Target, a cyclase/dehydrase from Acidobacteriota: MAVFVKSVLIDAPVDEVFRFHEREDALDLLSPGFPPVRKISATGGIKVGTRVELRVGLFRWVALHTAYEKDRLFVDEQIEGPFKKWVHRHEFERAGSGTRLTDRVEYELTGGALVKSLFGGAVAVGLRRMFAHRHRVTCEICERS

Starting design, a 79-residue minibinder: MSKETVEYLLKELKKYKFLDAMMSAGSDDPKEAEIKEEHFEKVKDLIKKGGSEEEVLELGKKYSKEFMEKIEENEEKNQ

Co-folded model of the target and the binder:
């Protein structure tokens, strides 16, 4: 089991940054051009009980939203996908007039110690690069005015 | 390793090769991708040749270290 953590300071009020993540098109805006991510279905937004079915490249990914605290937190978990465990906390806190957004992912690979020994580092680098991109886009959108 | 264990490990390696390629597409330096492909093929070959679980695990650790060192080199050059 591993934990990934990455934070960004965003020059926008916390309620605005959080509201951006509630938009129906937030996933599309945050996704890189590759791998392709398609939202196949969603039963709601980001509130508890929402189920989101995605196609991420060749993988089917089903996420369940398990926690929601307006302007502070929402959590989604993989219930189907390539990982053994994937729990993603989106944490928001006020930082002066801005926001500190923290992405905290607790995850585990399938395939036991061998897969972890060979791919664990590469997965961590991939997550770092993916969240750097997502944070950059979030800043660009939320810091507009 | 048993035949069943070998088949399982090869299946998992293929899955994670695809997962890694998808997670890192568009952001990988070509040299990073080459190193990962070489590491994948050598680990796969060791498994097929009947390497023990311990031998395969130690090779995976060695290659992960080599990959992380290359990442650090590339990030330093790109600053």
């Amino acid at each position: 089991m591993a934990v990934f953590v990455k934070s960004v300071l965003i020059d926008a009020p916390v309620d605005e940054v959080f509201r951006f993540h509630e938009r129906e098109d937030a996933l599309d805006l945050l996704s890189p051009g590759f791998p392709p991510v398609r939202k196949i279905s969603a039963t709601g937004g980001i509130k508890v009980g929402t189920r989101v079915e995605l196609r991420v490249g060749l993988f089917r990914w089903v996420a369940l939203h398990t926690a929601y605290e307006k302007d502070r937190l929402f959590v989604d978990e993989q219930i189907e996908g390539p990982f053994k465990k994937w729990v993603h906390r989106h944490e928001f806190e006020r930082a002066g007039s801005g926001t500190r957004l923290t992405d905290r992912v607790e995850y585990e690979l399938t395939g036991g110690a061998l897969v972890k020994s060979l791919f664990g580092g590469a997965v961590a680098v991939g997550l770092r690069r993916m969240f750097a991109h997502r944070h950059r886009v979030t800043c660009e959108i939320c810091e507009r005015s | 390793m048993s035949k069943e264990t070998v088949e399982y490990l090869l299946k998992e390696l293929k899955k994670y090769k695809f997962l890694d390629a998808m997670m890192s597409a568009g952001s990988d330096d070509p040299k990073e991708a080459e190193i990962k492909e070489e590491h994948f093929e050598k680990v796969k070959d060791l498994i097929k040749k009947g390497g023990s679980e311990e031998e395969v695990l130690e090779l995976g650790k060695k290659y992960s270290k080599e990959f992380m060192e290359k990442i650090e080199e590339n990030e330093e050059k790109n600053q």

The site centres on a largely hydrophobic helical stretch of the target, running from A113 to R129, with F34, F59, P82 and T110 nearby. Binder helix 1 makes the most extensive contact, while helices 2 and 3 add nonpolar packing and salt bridges. All structures and effects on binding described here come from computation rather than measurement.

## Trial 1

M22→I, S64→T and E75→A are applied to the starting design, the first incumbent. In helix 1, M22 rests against target P35, V56, G57 and F59; in helix 3, S64 grazes target S117, L118 and G121, and E75 pairs with target R128 and R129. The variant is predicted to bind far more weakly. No reliable pose emerges; removing the salt bridges may contribute.

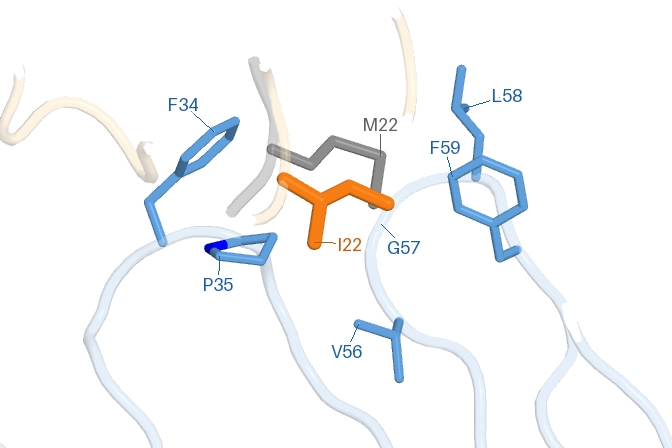
M22→I overlaid on the incumbent's pose near target P35, V56 and F59, with the old side chain gray, the new one orange and target residues blue. Dashes in these pictures mark polar contacts in a single prediction; a bond that most other predictions lack is treated as absent in the text.

## Trial 2

G60→E replaces a helix 3 glycine that skims target S117 and L118. This is expected to reduce affinity. E60 meets target F119, the binder shifts, and hydrogen bonds to target T110 and G111 disappear. A charged side chain probably fits poorly against this nonpolar patch.

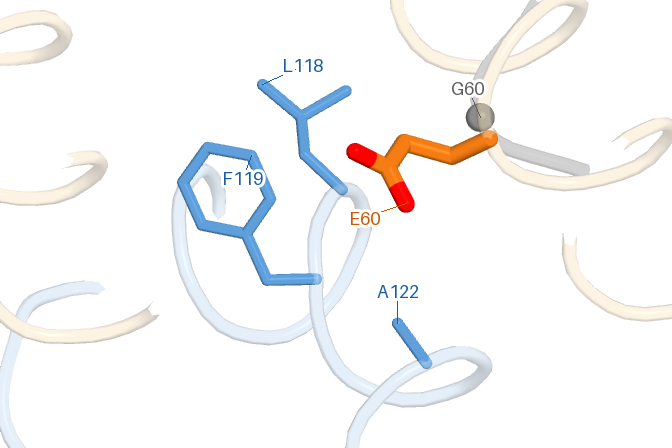
G60→E near target L118, F119 and A122, with the old binder superposed on the new pose.

## Trial 3

E12→Q and L13→N in helix 1 accompany K61→E in helix 3. E12 hydrogen-bonds to target T110 and G111, L13 brushes target L118 and F119, and K61 grazes target S117. Predicted affinity is about the same, so the incumbent stays. None of the new residues holds a steady contact, but in the shifted pose helix 2 gains contacts with target S117 and L118, perhaps compensating.

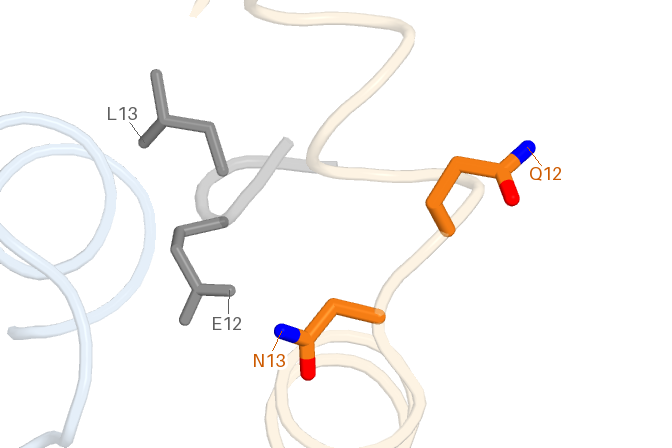
E12→Q and L13→N, with the old binder superposed on the new pose.

## Trial 4

E12→L, K15→Y and S27→R are combined. E12 and K15 hydrogen-bond to target T110, and to the backbone of target G111 and P82 respectively; loop residue S27 scarcely reaches target R129. The result is predicted to bind more weakly. L12 makes only glancing contact, Y15 bonds to the backbone of target G81, and R27 bonds to target H133 but approaches target R136. Lost hydrogen bonds and charge repulsion may outweigh the gains.

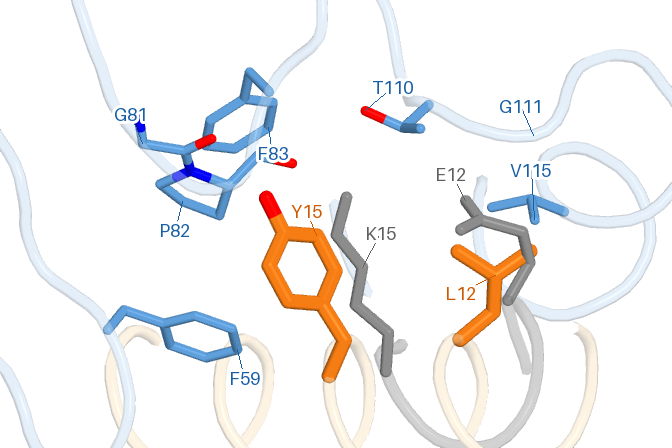
K15→Y and E12→L near target F59, P82, T110 and G111.

## Trial 5

E32→G removes a helix 2 side chain that forms a salt bridge with target R129. It is expected to reduce affinity sharply, and the binder cannot be placed with confidence. The charge pair probably matters, although glycine may also destabilize the helix.

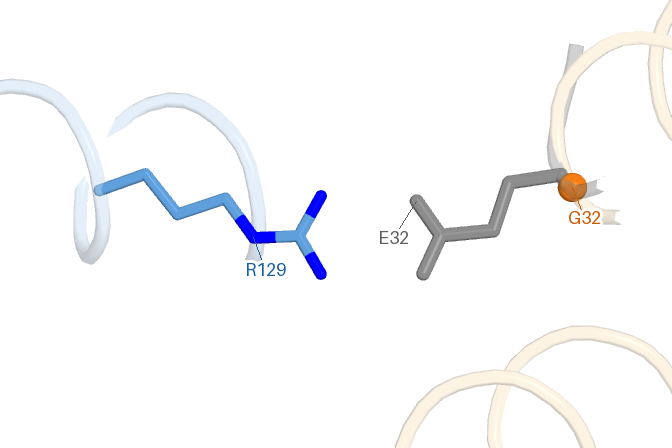
E32→G overlaid on the incumbent's pose beside target R129.

## Trial 6

D20→P alters a helix 1 aspartate lying against target F119. Predicted binding hardly changes, and the mutation is not kept. P20 contacts target A122 and V123, where better nonpolar packing may offset proline's cost to the helix.

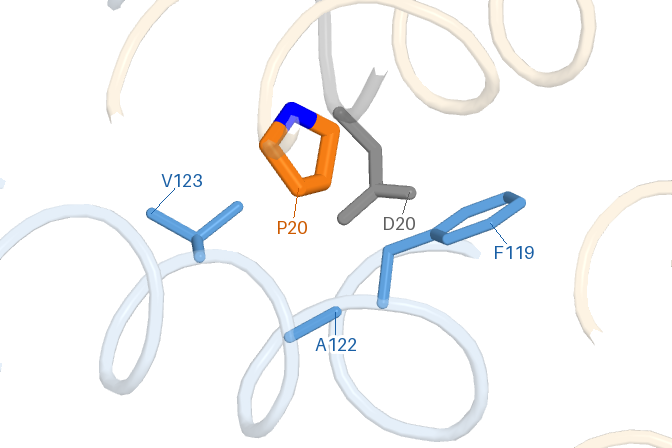
D20→P near target F119, A122 and V123.

## Trial 7

Y16→F, A25→Q and S64→G come together. In helix 1, Y16 hydrogen-bonds to target P82 and T110 while nestling against L109, V115 and F119, and A25 touches target F34. S64 lies at the edge of contact with the target helix. The variant is predicted to bind more tightly and becomes the incumbent.

F16 retains only target F119, Q25 reaches target P32, V37 and M130, and G64 skims target S117 and L118. Glutamine's reach or glycine's small size could help, but the trial does not separate the mutations.

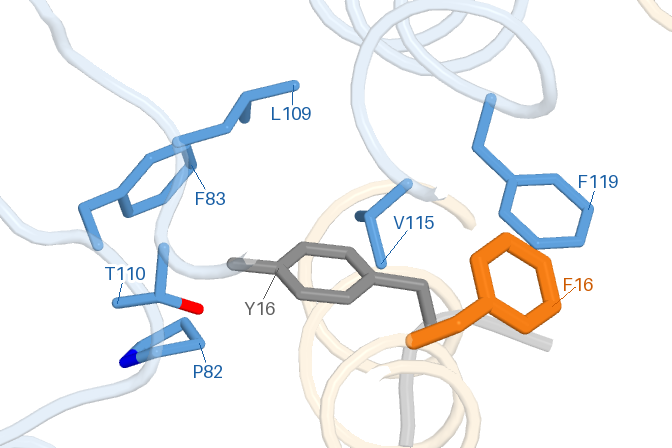
Y16→F among target P82, L109, T110, V115 and F119.

## Trial 8

A21→P in helix 1 joins L57→V and Y63→F in helix 3. A21 contacts target F59, L57 target A113 and L114, and Y63 target L118. Much weaker binding is predicted, with no dependable pose. Proline may distort the helix here, despite being tolerated at position 20, or the smaller helix 3 residues may loosen packing.

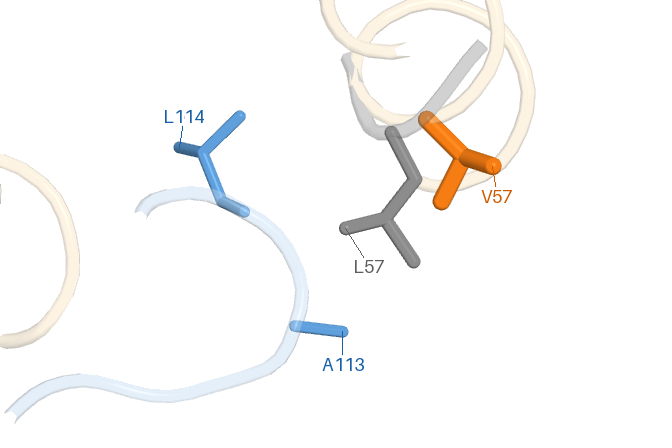
L57→V overlaid on the incumbent's pose near target A113 and L114.

## Trial 9

E12→A removes a glutamate now hydrogen-bonded to the backbone of target G111 and G112. Affinity is expected to stay about level, and the incumbent stands. A12 only brushes target G111 and V115, suggesting that those bonds contribute little net benefit.

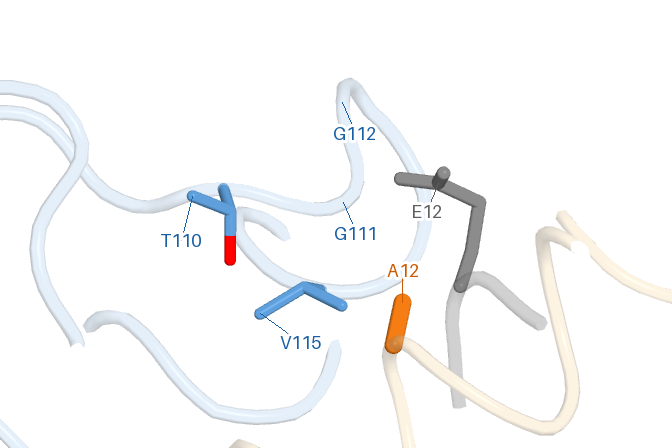
E12→A near target T110, G111, G112 and V115.

## Trial 10

F18→L, L19→F and L57→Y exchange aliphatic and aromatic side chains. In helix 1, F18 lies against target F59, G81 and P82, and L19 against target P82, F83 and L109; L57 meets target A113 and L114. The variant is predicted to bind about as tightly and is not retained. L18 loses steady contact, but F19 covers target F59 and P82, possibly standing in for the lost ring. Y57 keeps target L114.

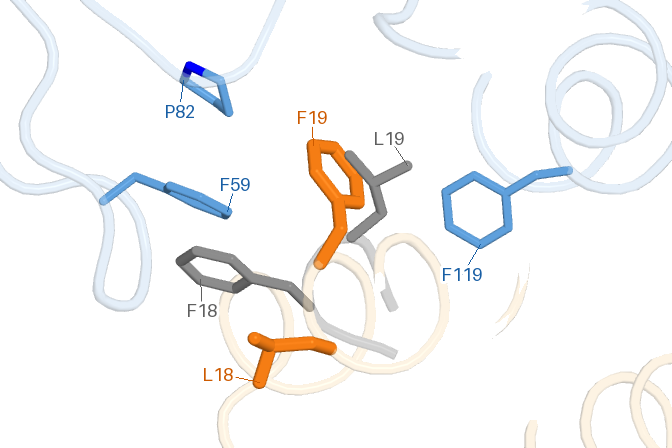
L19→F and F18→L near target F59, P82 and F119, with the old binder superposed on the new pose.

## Trial 11

F18→W, S27→Y and F67→L alter the ring beside target F59, a loop serine with no steady partner, and a helix 3 ring on target A122. Together they are expected to reduce affinity greatly. In a shifted pose, W18 meets target G57, L58 and F59, Y27 bonds to target H133, and L67 meets target V125. The changes in bulk may unsettle the fit, though no single cause is evident.

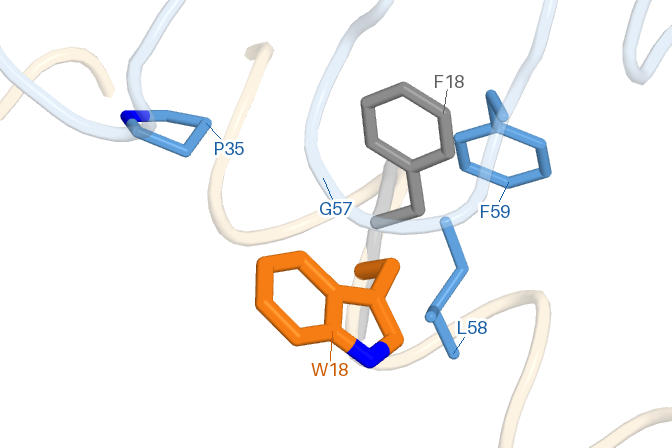
F18→W near target G57, L58 and F59, with the old binder superposed on the new pose.

## Trial 12

The mutations are K15→H, F16→W and E75→L. Here K15 grazes target T110, F16 contacts target F119, and E75 pairs with target R128 and R129. This design is predicted to bind far more weakly. H15 has no steady partner, W16 keeps target F119, and L75 only skims target V125 and R128. As in trial 1, the lost salt bridges are a plausible but unisolated cause.

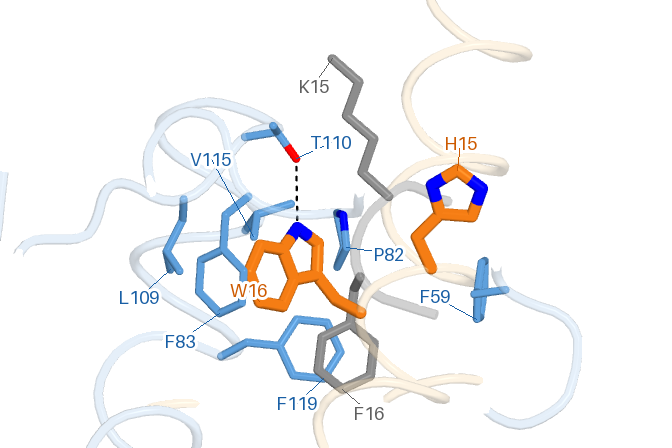
F16→W and K15→H near target P82, T110 and F119.

## Trial 13

L9→I changes a helix 1 leucine in marginal contact with target L114. A large drop in affinity is predicted. I9 engages target L114 and L118, but the pose shifts, separating binder E12 from target G111 and binder V43 from target L114. Branching near the backbone may disturb helix packing; the contacts alone do not explain so large an effect.

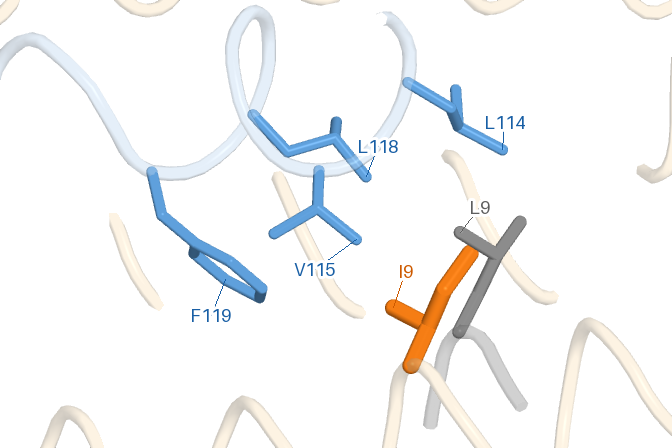
L9→I near target L114 and L118, with the old binder superposed on the new pose.

## Trial 14

E12→Y, F18→V and G60→L are introduced together. E12 bonds to target G111 and G112, F18 covers target F59, G81 and P82, and G60 skims target L114, S117 and L118. The combination is expected to reduce affinity steeply, and its pose is uncertain. Crowding at position 60 would agree with trial 2, though either other mutation could contribute.

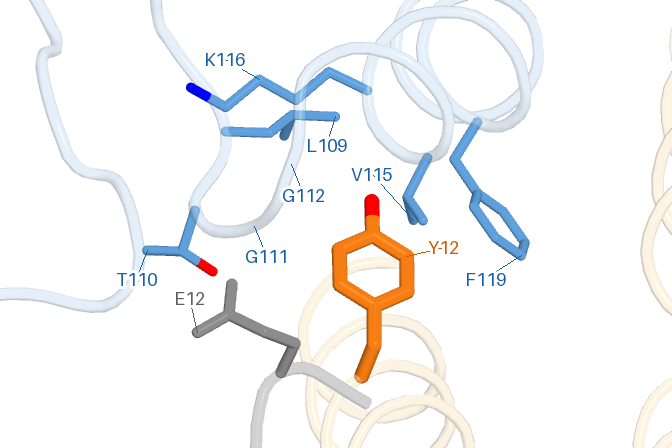
E12→Y near target T110, G111, G112 and V115.

## Trial 15

F16→Y restores the original hydroxyl to a ring that contacts only target F119. The variant is predicted to bind far more tightly and becomes the incumbent. The pose shifts, seating Y16 against target L109, V115, F119 and V123, while binder L9, L13 and F18 gain target L118, F119 and V56 respectively. The tyrosine's original hydrogen bonds do not return, so broader packing is the likelier explanation. The gain in trial 7 may therefore have come despite Y16→F.

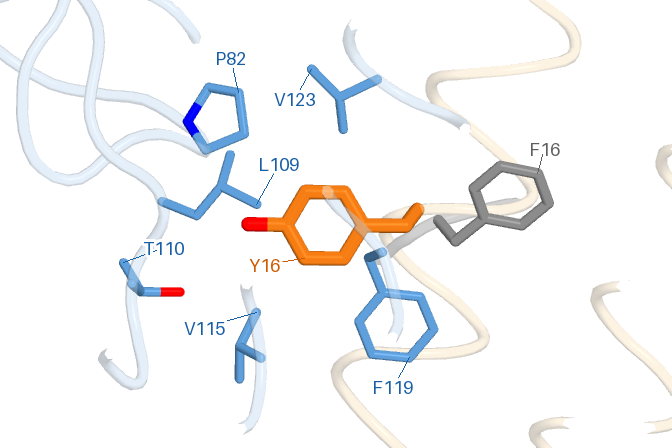
F16→Y among target L109, V115, F119 and V123, with the old binder superposed on the new pose.

## Trial 16

Q25→S shortens a residue that touches target P32 and hydrogen-bonds to the backbone of target G33. Predicted affinity is essentially unchanged, and Q25 stays. S25 contacts target F34 and bonds to its backbone, apparently an even exchange.

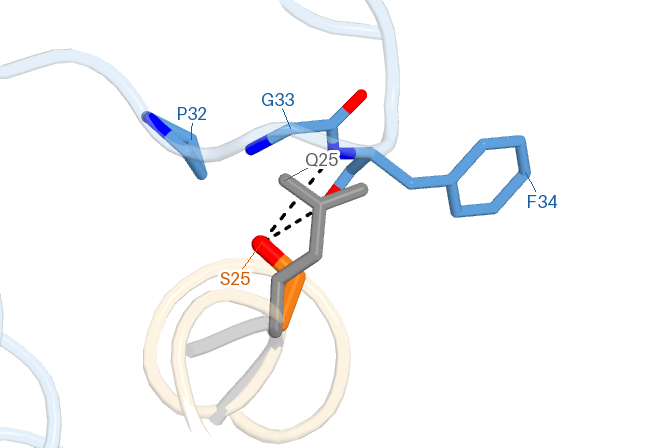
Q25→S beside target P32, G33 and F34.

## What the target favors

The best design overall is that of trial 15: MSKETVEYLLKELKKYKFLDAMMSQGSDDPKEAEIKEEHFEKVKDLIKKGGSEEEVLELGKKYGKEFMEKIEENEEKNQ

It is predicted to bind far more tightly than the starting design, yet differs only by A25→Q and S64→G, whose separate contributions remain unresolved.

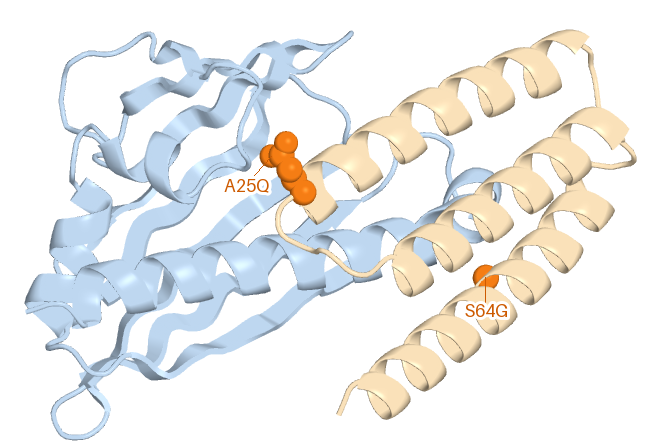
The final complex, with the target pale blue, the binder pale orange and side chains that differ from the start as orange spheres.

The predictions favor a broad nonpolar face against the target helix, supplied by binder L9, L13, Y16, M23, V43, V56, L57 and F67, with F18, L19 and M22 covering the patch around target V56, F59 and P82. Tyrosine is strongly preferred to phenylalanine at binder position 16. Acidic residues are favored opposite target R128 and R129, with direct evidence for binder E32 and suggestive evidence for E75. On the binder, position 25 accepts glutamine or serine bonding to the target backbone, position 64 accommodates glycine, and position 12 tolerates alanine.

The predictions argue against removing binder E32 or E75, adding bulk or charge at G60, and replacing L9 with isoleucine. They appear to reward how the whole binder sits against the target more than any extra contact at the mutated residue.